Designing a minibinder against a DUF1033 family protein

The target, a DUF1033 family protein from Bacillaceae: MKQTWTVLTTKSDAEPWWFFEGWERDIVSERKFESRQAALDAFLEEMKALKRQYPESKRKRENTIAFWNPEEISFCEACDDDLQLYHGLVIFEGNKPMDIHEEDIILEVNRTVGQV

The starting design, a 79-residue minibinder: NPRPFNAKDRKLFNKLEAAHKEITAASKAGTGTVADLIRDIEVLISAQKQLVMKYGPDFEEAMTLLLKMFKLLRELKAQ

The two are predicted to dock like this:
Amino acid sequence: MKQTWTVLTTKSDAEPWWFFEGWERDIVSERKFESRQAALDAFLEEMKALKRQYPESKRKRENTIAFWNPEEISFCEACDDDLQLYHGLVIFEGNKPMDIHEEDIILEVNRTVGQV
Amino acid sequence: NPRPFNAKDRKLFNKLEAAHKEITAASKAGTGTVADLIRDIEVLISAQKQLVMKYGPDFEEAMTLLLKMFKLLRELKAQ
């Protein structure tokens, strides 16, 4: 059976690691790969691009990262408050967030983005 | 130790819970358009997610209402 990897970006009022029901509607871009290494290369390139574009970032694991601009908010009438908008970067192996084992990749993510 | 809602968040939660009941009642009565009800419940879901994110996925009171809201959304979209 052929394995696929997917690099996703999202835009949402929740960080990308929540995966609340319907989160797939928040996907802005999707790139599919048949190579683990090609997917990891694309993920790192996108991470660096987003890091240059957004002043704030955090991650829960190496496979899910939130980027944001504090000024990019959305008014929530039900909350009577502003919500932070997040730009998410996620890498999947099949239907699940990828378990990244590659030490060089782990070090690069950790160097670039702080863990929550 | 689960932390309770602070006063502001309790007030918000109670408001969202009441609004969810109103949308549920409107759906059962067939009042308003399905599209309007979907829009209304999606607004509530956005707010209720914030309470779940703040208090954590193990805060059962907040999570239960969010799950009810998703259930109603699924039912409305199935029409």
């Amino acid at each position: 059976m052929k394995q696929t990897w997917t690099v996703l970006t999202t835009k949402s009022d929740a960080e990308p690691w929540w995966f609340f029901e319907g989160w797939e509607r928040d996907i802005v871009s999707e790139r599919k790969f048949e190579s683990r290494q090609a997917a990891l290369d694309a993920f790192l390139e996108e991470m660096k691009a987003l890091k240059r574009q957004y002043p704030e970032s955090k991650r829960k694991r190496e496979n899910t990262i939130a980027f944001w601009n504090p000024e990019e908010i959305s008014f929530c009438e039900a909350c009577d408050d502003d919500l932070q908008l997040y730009h998410g970067l996620v890498i999947f192996e099949g239907n699940k967030p990828m378990d990244i084992h590659e030490e060089d990749i782990i070090l690069e993510v950790n160097r670039t983005v702080g863990q929550v | 130790n689960p932390r309770p809602f602070n006063a502001k968040d309790r007030k918000l939660f109670n408001k969202l819970e009441a609004a969810h009941k109103e949308i549920t009642a409107a759906s059962k009565a067939g009042t308003g358009t399905v599209a309007d009800l979907i829009r209304d419940i999606e607004v509530l879901i956005s707010a209720q997610k914030q309470l779940v994110m703040k208090y954590g996925p193990d805060f059962e009171e907040a999570m239960t209402l969010l799950l009810k809201m998703f259930k109603l959304l699924r039912e409305l979209k199935a029409q």

The site combines target loop residues (Asp13, Ala14, Trp18, Phe20, Glu21) with helical Arg25 and Ala78 and strand residue Leu83. The binder meets it mainly through its second and third helices. Every structure and binding verdict here comes from computation, not experiment. Each mutant is compared with its parent, the best design so far.

S46R is predicted to make binding stronger. Binder Ser46, in the second helix, only hydrogen-bonds to target Asp13. Arginine forms a salt bridge with that aspartate, hydrogen-bonds to Ser74 and the Phe75 backbone, and packs against Cys76 and Leu83. Its length and charged tip seem to suit this acidic and nonpolar patch. Binder Ala47 also gains contact with target Cys79. This mutant becomes the parent.

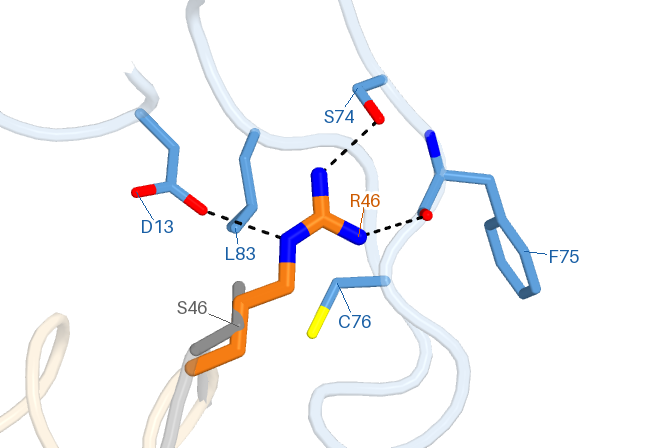
S46R beside target Asp13, Ser74, Phe75, Cys76 and Leu83, with the old side chain gray, the new one orange and the target blue. Throughout, dashed lines are the polar contacts of just the one model drawn; the text goes by what most predictions agree on, which may be fewer bonds.

Under R46Y/K49M/L66K, the modelled interface becomes far weaker. No reliable pose emerges, so we reason from the parent. Tyrosine cannot keep the salt bridge to target Asp13, and the other swaps alter binder residues resting on target Phe20, one putting a charge in place of leucine. Any could be responsible.

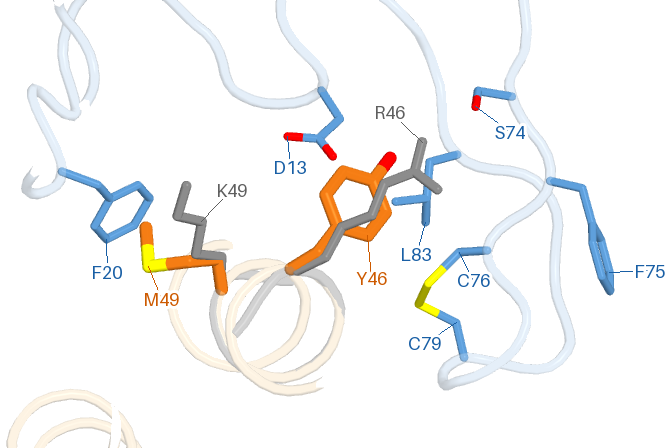
R46Y/K49M overlaid on the parent's pose, near target Asp13, Phe20 and Leu83.

With R74N, the binder is expected to bind far worse. Its Arg74, in the third helix, packs against target Glu21 and forms a salt bridge with it. Asparagine is shorter and neutral, and the mutant cannot be placed confidently, suggesting that reach, charge or both matter.

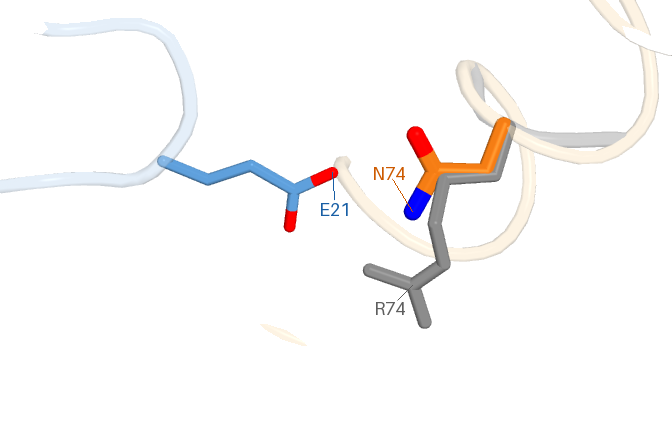
R74N overlaid on the parent's pose, beside target Glu21.

Relative to the parent, E42Q makes the predicted interaction far weaker. Binder Glu42, in the second helix, forms a salt bridge with target Arg25. Glutamine keeps nearly the same shape without the charge, yet no dependable pose remains, so the charge is probably what counts.

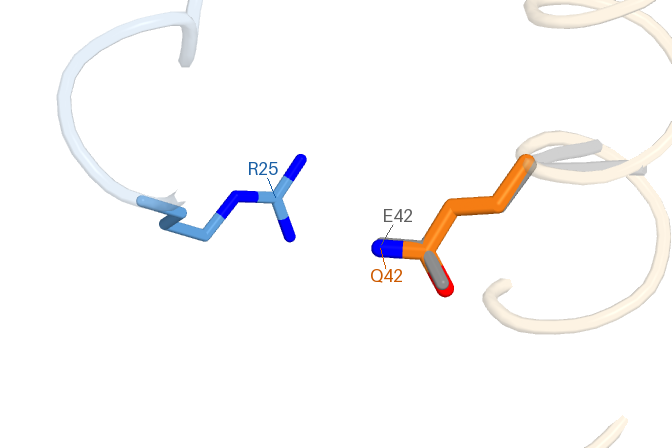
E42Q overlaid on the parent's pose, beside target Arg25.

T31S/T33S/A47G strengthens computed binding. Binder loop positions 31 and 33 have no lasting target contact before or after. In the second helix, Ala47 packs against target Ala78 and Cys79, whereas glycine only grazes them and Cys76, and binder Val43 now settles against Ala78. Losing a methyl group may let the helix seat better, but no swap is tested alone. All three carry forward into the new parent.

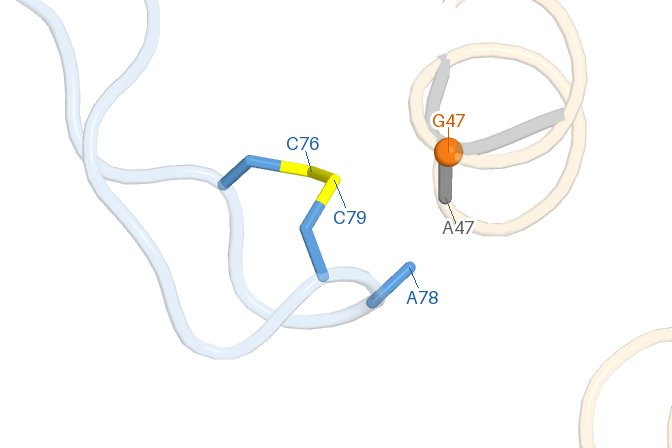
A47G beside target Cys76, Ala78 and Cys79.

Under K15M/R46E/R74Y, the interface is predicted to become far weaker, and the pose is uncertain. Binder Lys15, in the first helix, merely brushes target Ala78, so the arginines are likelier causes. Glutamate at 46 would face the like charge of target Asp13, and tyrosine at 74 cannot form a salt bridge with Glu21.

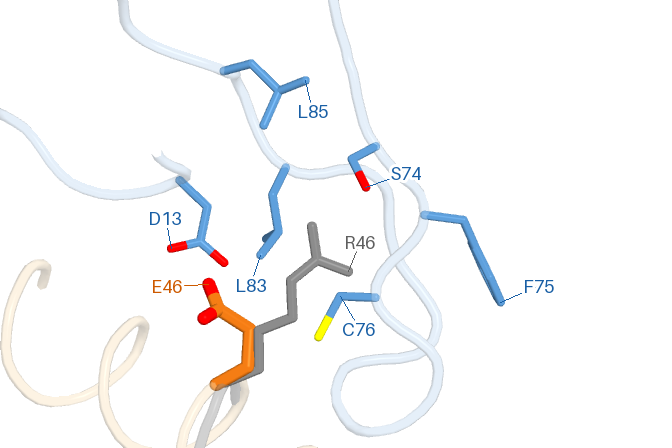
R46E overlaid on the parent's pose, near target Asp13, Ser74 and Leu83.

R74I leaves the binder much worse at binding in the model, with no trustworthy pose. Isoleucine offers nonpolar surface but no charge for target Glu21. Polar, aromatic and aliphatic replacements for binder Arg74 have now all accompanied large losses, which points to a need for a long, positive side chain.

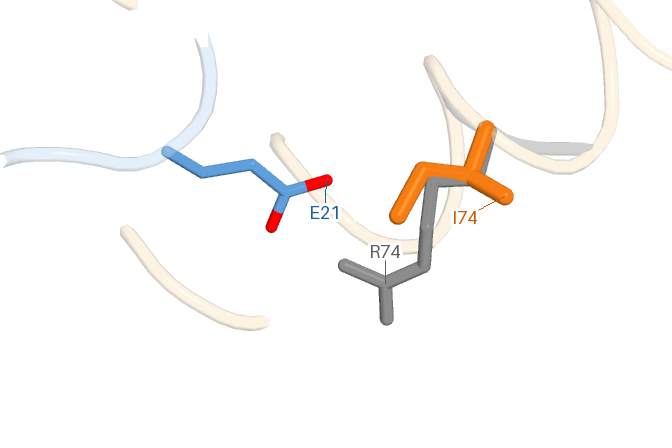
R74I overlaid on the parent's pose, beside target Glu21.

Compared with the parent, L16Q/L44V/M53T weakens the predicted interaction. Binder Met53, in the second helix, lies against target Ala14, Trp18 and Phe20; the shorter threonine loses Ala14. Binder position 44 still only skims Ala78, and Val43 loses its packing there. Binder Gln16 turns leucine's faint touch into a hydrogen bond to the Ala78 backbone, and Leu12 and Gln50 gain target Cys79. These gains apparently fail to compensate, though blame cannot be assigned to one swap.

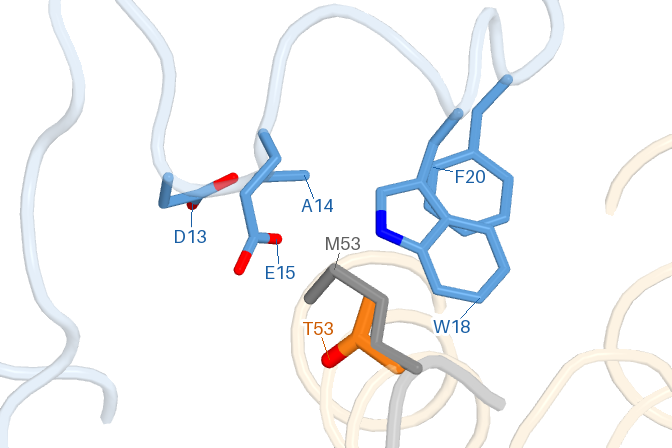
M53T beside target Ala14, Trp18 and Phe20.

L44V/L66Q/F70Y makes modelled binding far weaker. In the parent's third helix, Leu66 rests on target Phe20 and Phe70 on Glu21. Neither replacement holds a contact, and the binder shifts, bringing its Val44 from the edge of target Ala78 onto Trp18. Making this nonpolar face more polar plausibly unseats it.

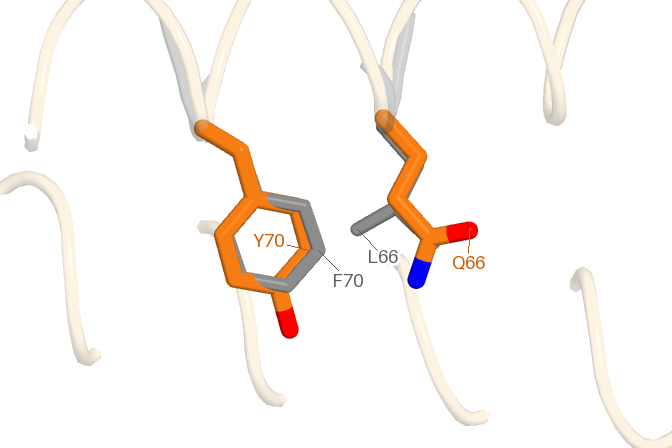
L66Q/F70Y with the parent overlaid on the new pose, where no target residue is near enough to draw.

Under K8Y, the computed interface becomes weaker. Binder Lys8, in the first helix, lightly touches target Asp81, while tyrosine lightly touches Cys79 and Asp80. Losing a positive charge near these aspartates may matter, but such faint contacts do not settle it.

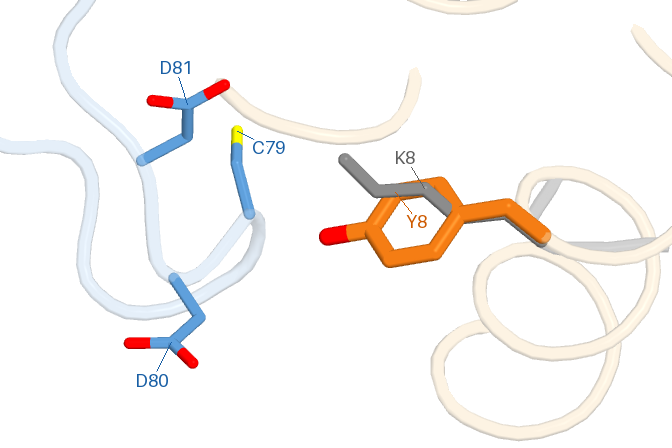
K8Y beside target Cys79, Asp80 and Asp81.

The binder carrying L44I/M53E/P57K is expected to bind far worse, and it finds no convincing pose. The swap at 44 is conservative and peripheral. The others put charges where binder Met53 and loop residue Pro57 cover target Trp18, and Met53 also covers Ala14 and Phe20. Burying charge against those nonpolar groups is probably costly.

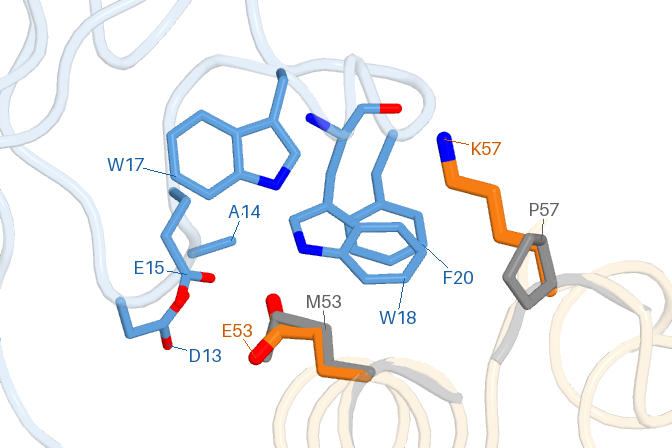
M53E/P57K overlaid on the parent's pose, near target Ala14, Trp18 and Phe20.

Against the parent, K15R/Q50S/F70E makes the predicted interaction much weaker. Binder Gln50, in the second helix, hydrogen-bonds to the target's Asp13 backbone and packs against Leu83. Serine may be too short for this, and glutamate at 70 would meet a like charge in target Glu21. Neither keeps a contact. The binder moves, losing its Glu42 salt bridge and Val43 packing, although its Arg15, far from the old graze with Ala78, now pairs with target Asp13 and rests on Phe20.

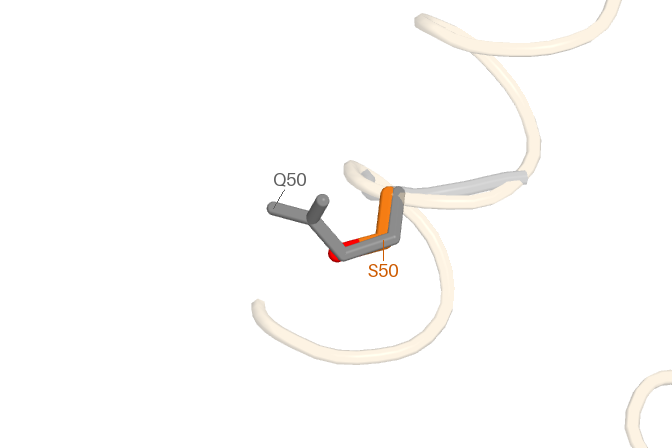
Q50S with the parent overlaid on the new pose, where no target residue is near enough to draw.

L44Y/R46L/K77R weakens computed binding greatly. Leucine cannot supply the polar bonds of binder Arg46, tyrosine adds bulk beside target Ala78, and arginine at 77 keeps the positive charge that sits near target Arg25. The pose shifts, none of the three holds a contact, and binder Glu42 loses Arg25. Removing Arg46 is a likely contributor, though it is never replaced alone.

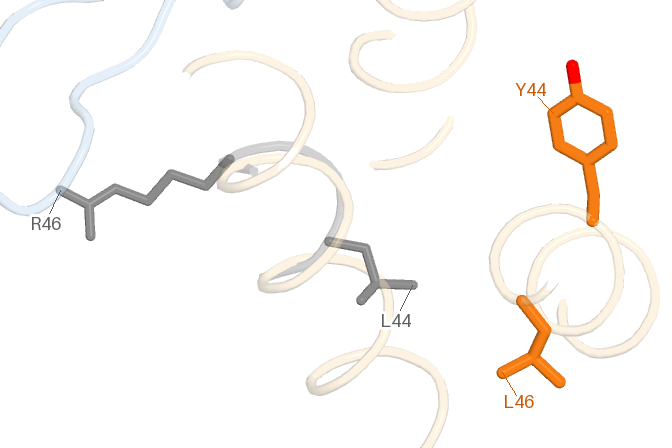
L44Y/R46L with the parent overlaid on the new pose, where no target residue is near enough to draw.

Under L12W, the modelled interface becomes far weaker. Binder Leu12, in the first helix, just brushes target Ala78 and Cys79. Tryptophan hydrogen-bonds to the Ala78 backbone and packs against Cys79. These added contacts do not explain the loss.

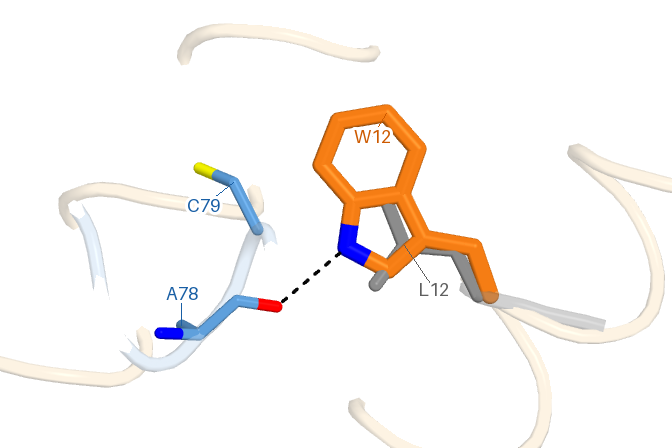
L12W beside target Ala78 and Cys79.

With K49R, the binder is expected to bind about as well as before. Its Lys49, in the second helix, lies on target Phe20. Arginine keeps that contact and adds a hydrogen bond to target Ser12 and a salt bridge to Asp13. Since binder Arg46 already pairs with Asp13, another partner may add little. The parent keeps lysine.

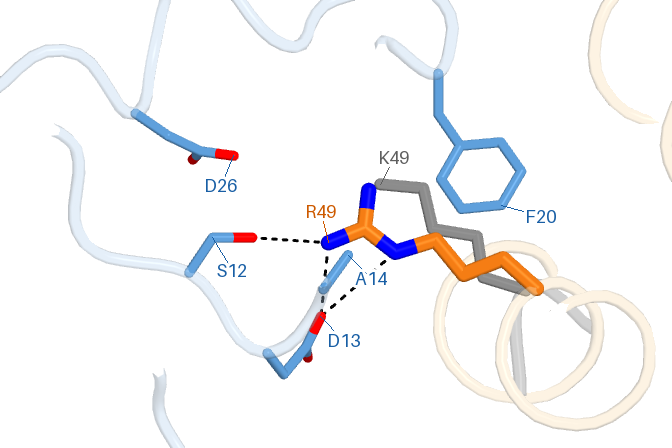
K49R beside target Ser12, Asp13 and Phe20.

Relative to the parent, K15I/V52L/K77Y makes the predicted interaction far weaker, leaving no credible pose. Binder Lys15 hardly reaches the target, and replacing Lys77 removes a like charge near target Arg25. Leucine may crowd target Phe20 where binder Val52 fits, but the cause remains unresolved.

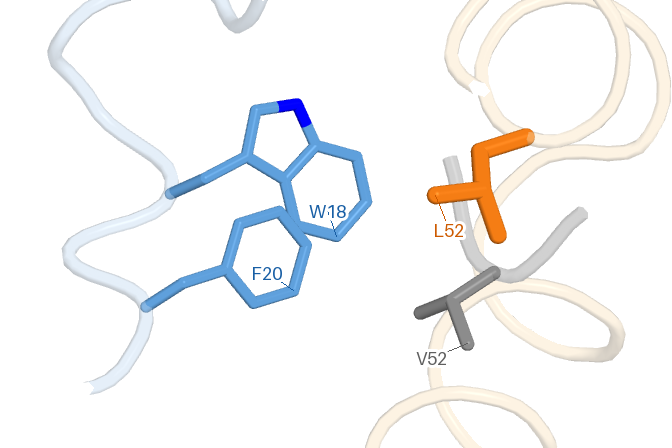
V52L overlaid on the parent's pose, beside target Trp18 and Phe20.

The best design overall carries T31S/T33S/S46R/A47G. It is predicted to bind far better than the starting design, with a confidently modelled interface.

Its sequence: NPRPFNAKDRKLFNKLEAAHKEITAASKAGSGSVADLIRDIEVLIRGQKQLVMKYGPDFEEAMTLLLKMFKLLRELKAQ

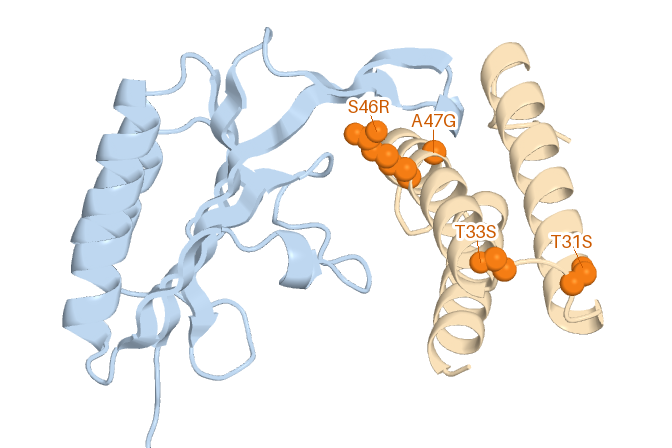
The final complex, with the target pale blue, the binder pale orange and side chains that differ from the start as orange spheres.

For this target, the predictions favor complementary charges: binder Arg46 against target Asp13 and the nearby strand residues, Arg74 against Glu21, and Glu42 against Arg25. Each is supported by a single swap. With less direct evidence, they favor nonpolar binder residues at 52, 53, 57 and 66 over target Trp18 and Phe20, phenylalanine at 70 against Glu21, and glutamine at 50 reaching the Asp13 backbone. Binder position 49 accepts lysine or arginine, and glycine at 47 with valine at 43 appears to suit the surface around target Ala78.

The predictions argue against neutralizing those salt bridges, placing polar or charged groups on the aromatic patch, and putting large aromatics at binder positions 8 or 12, even when a swap adds contacts.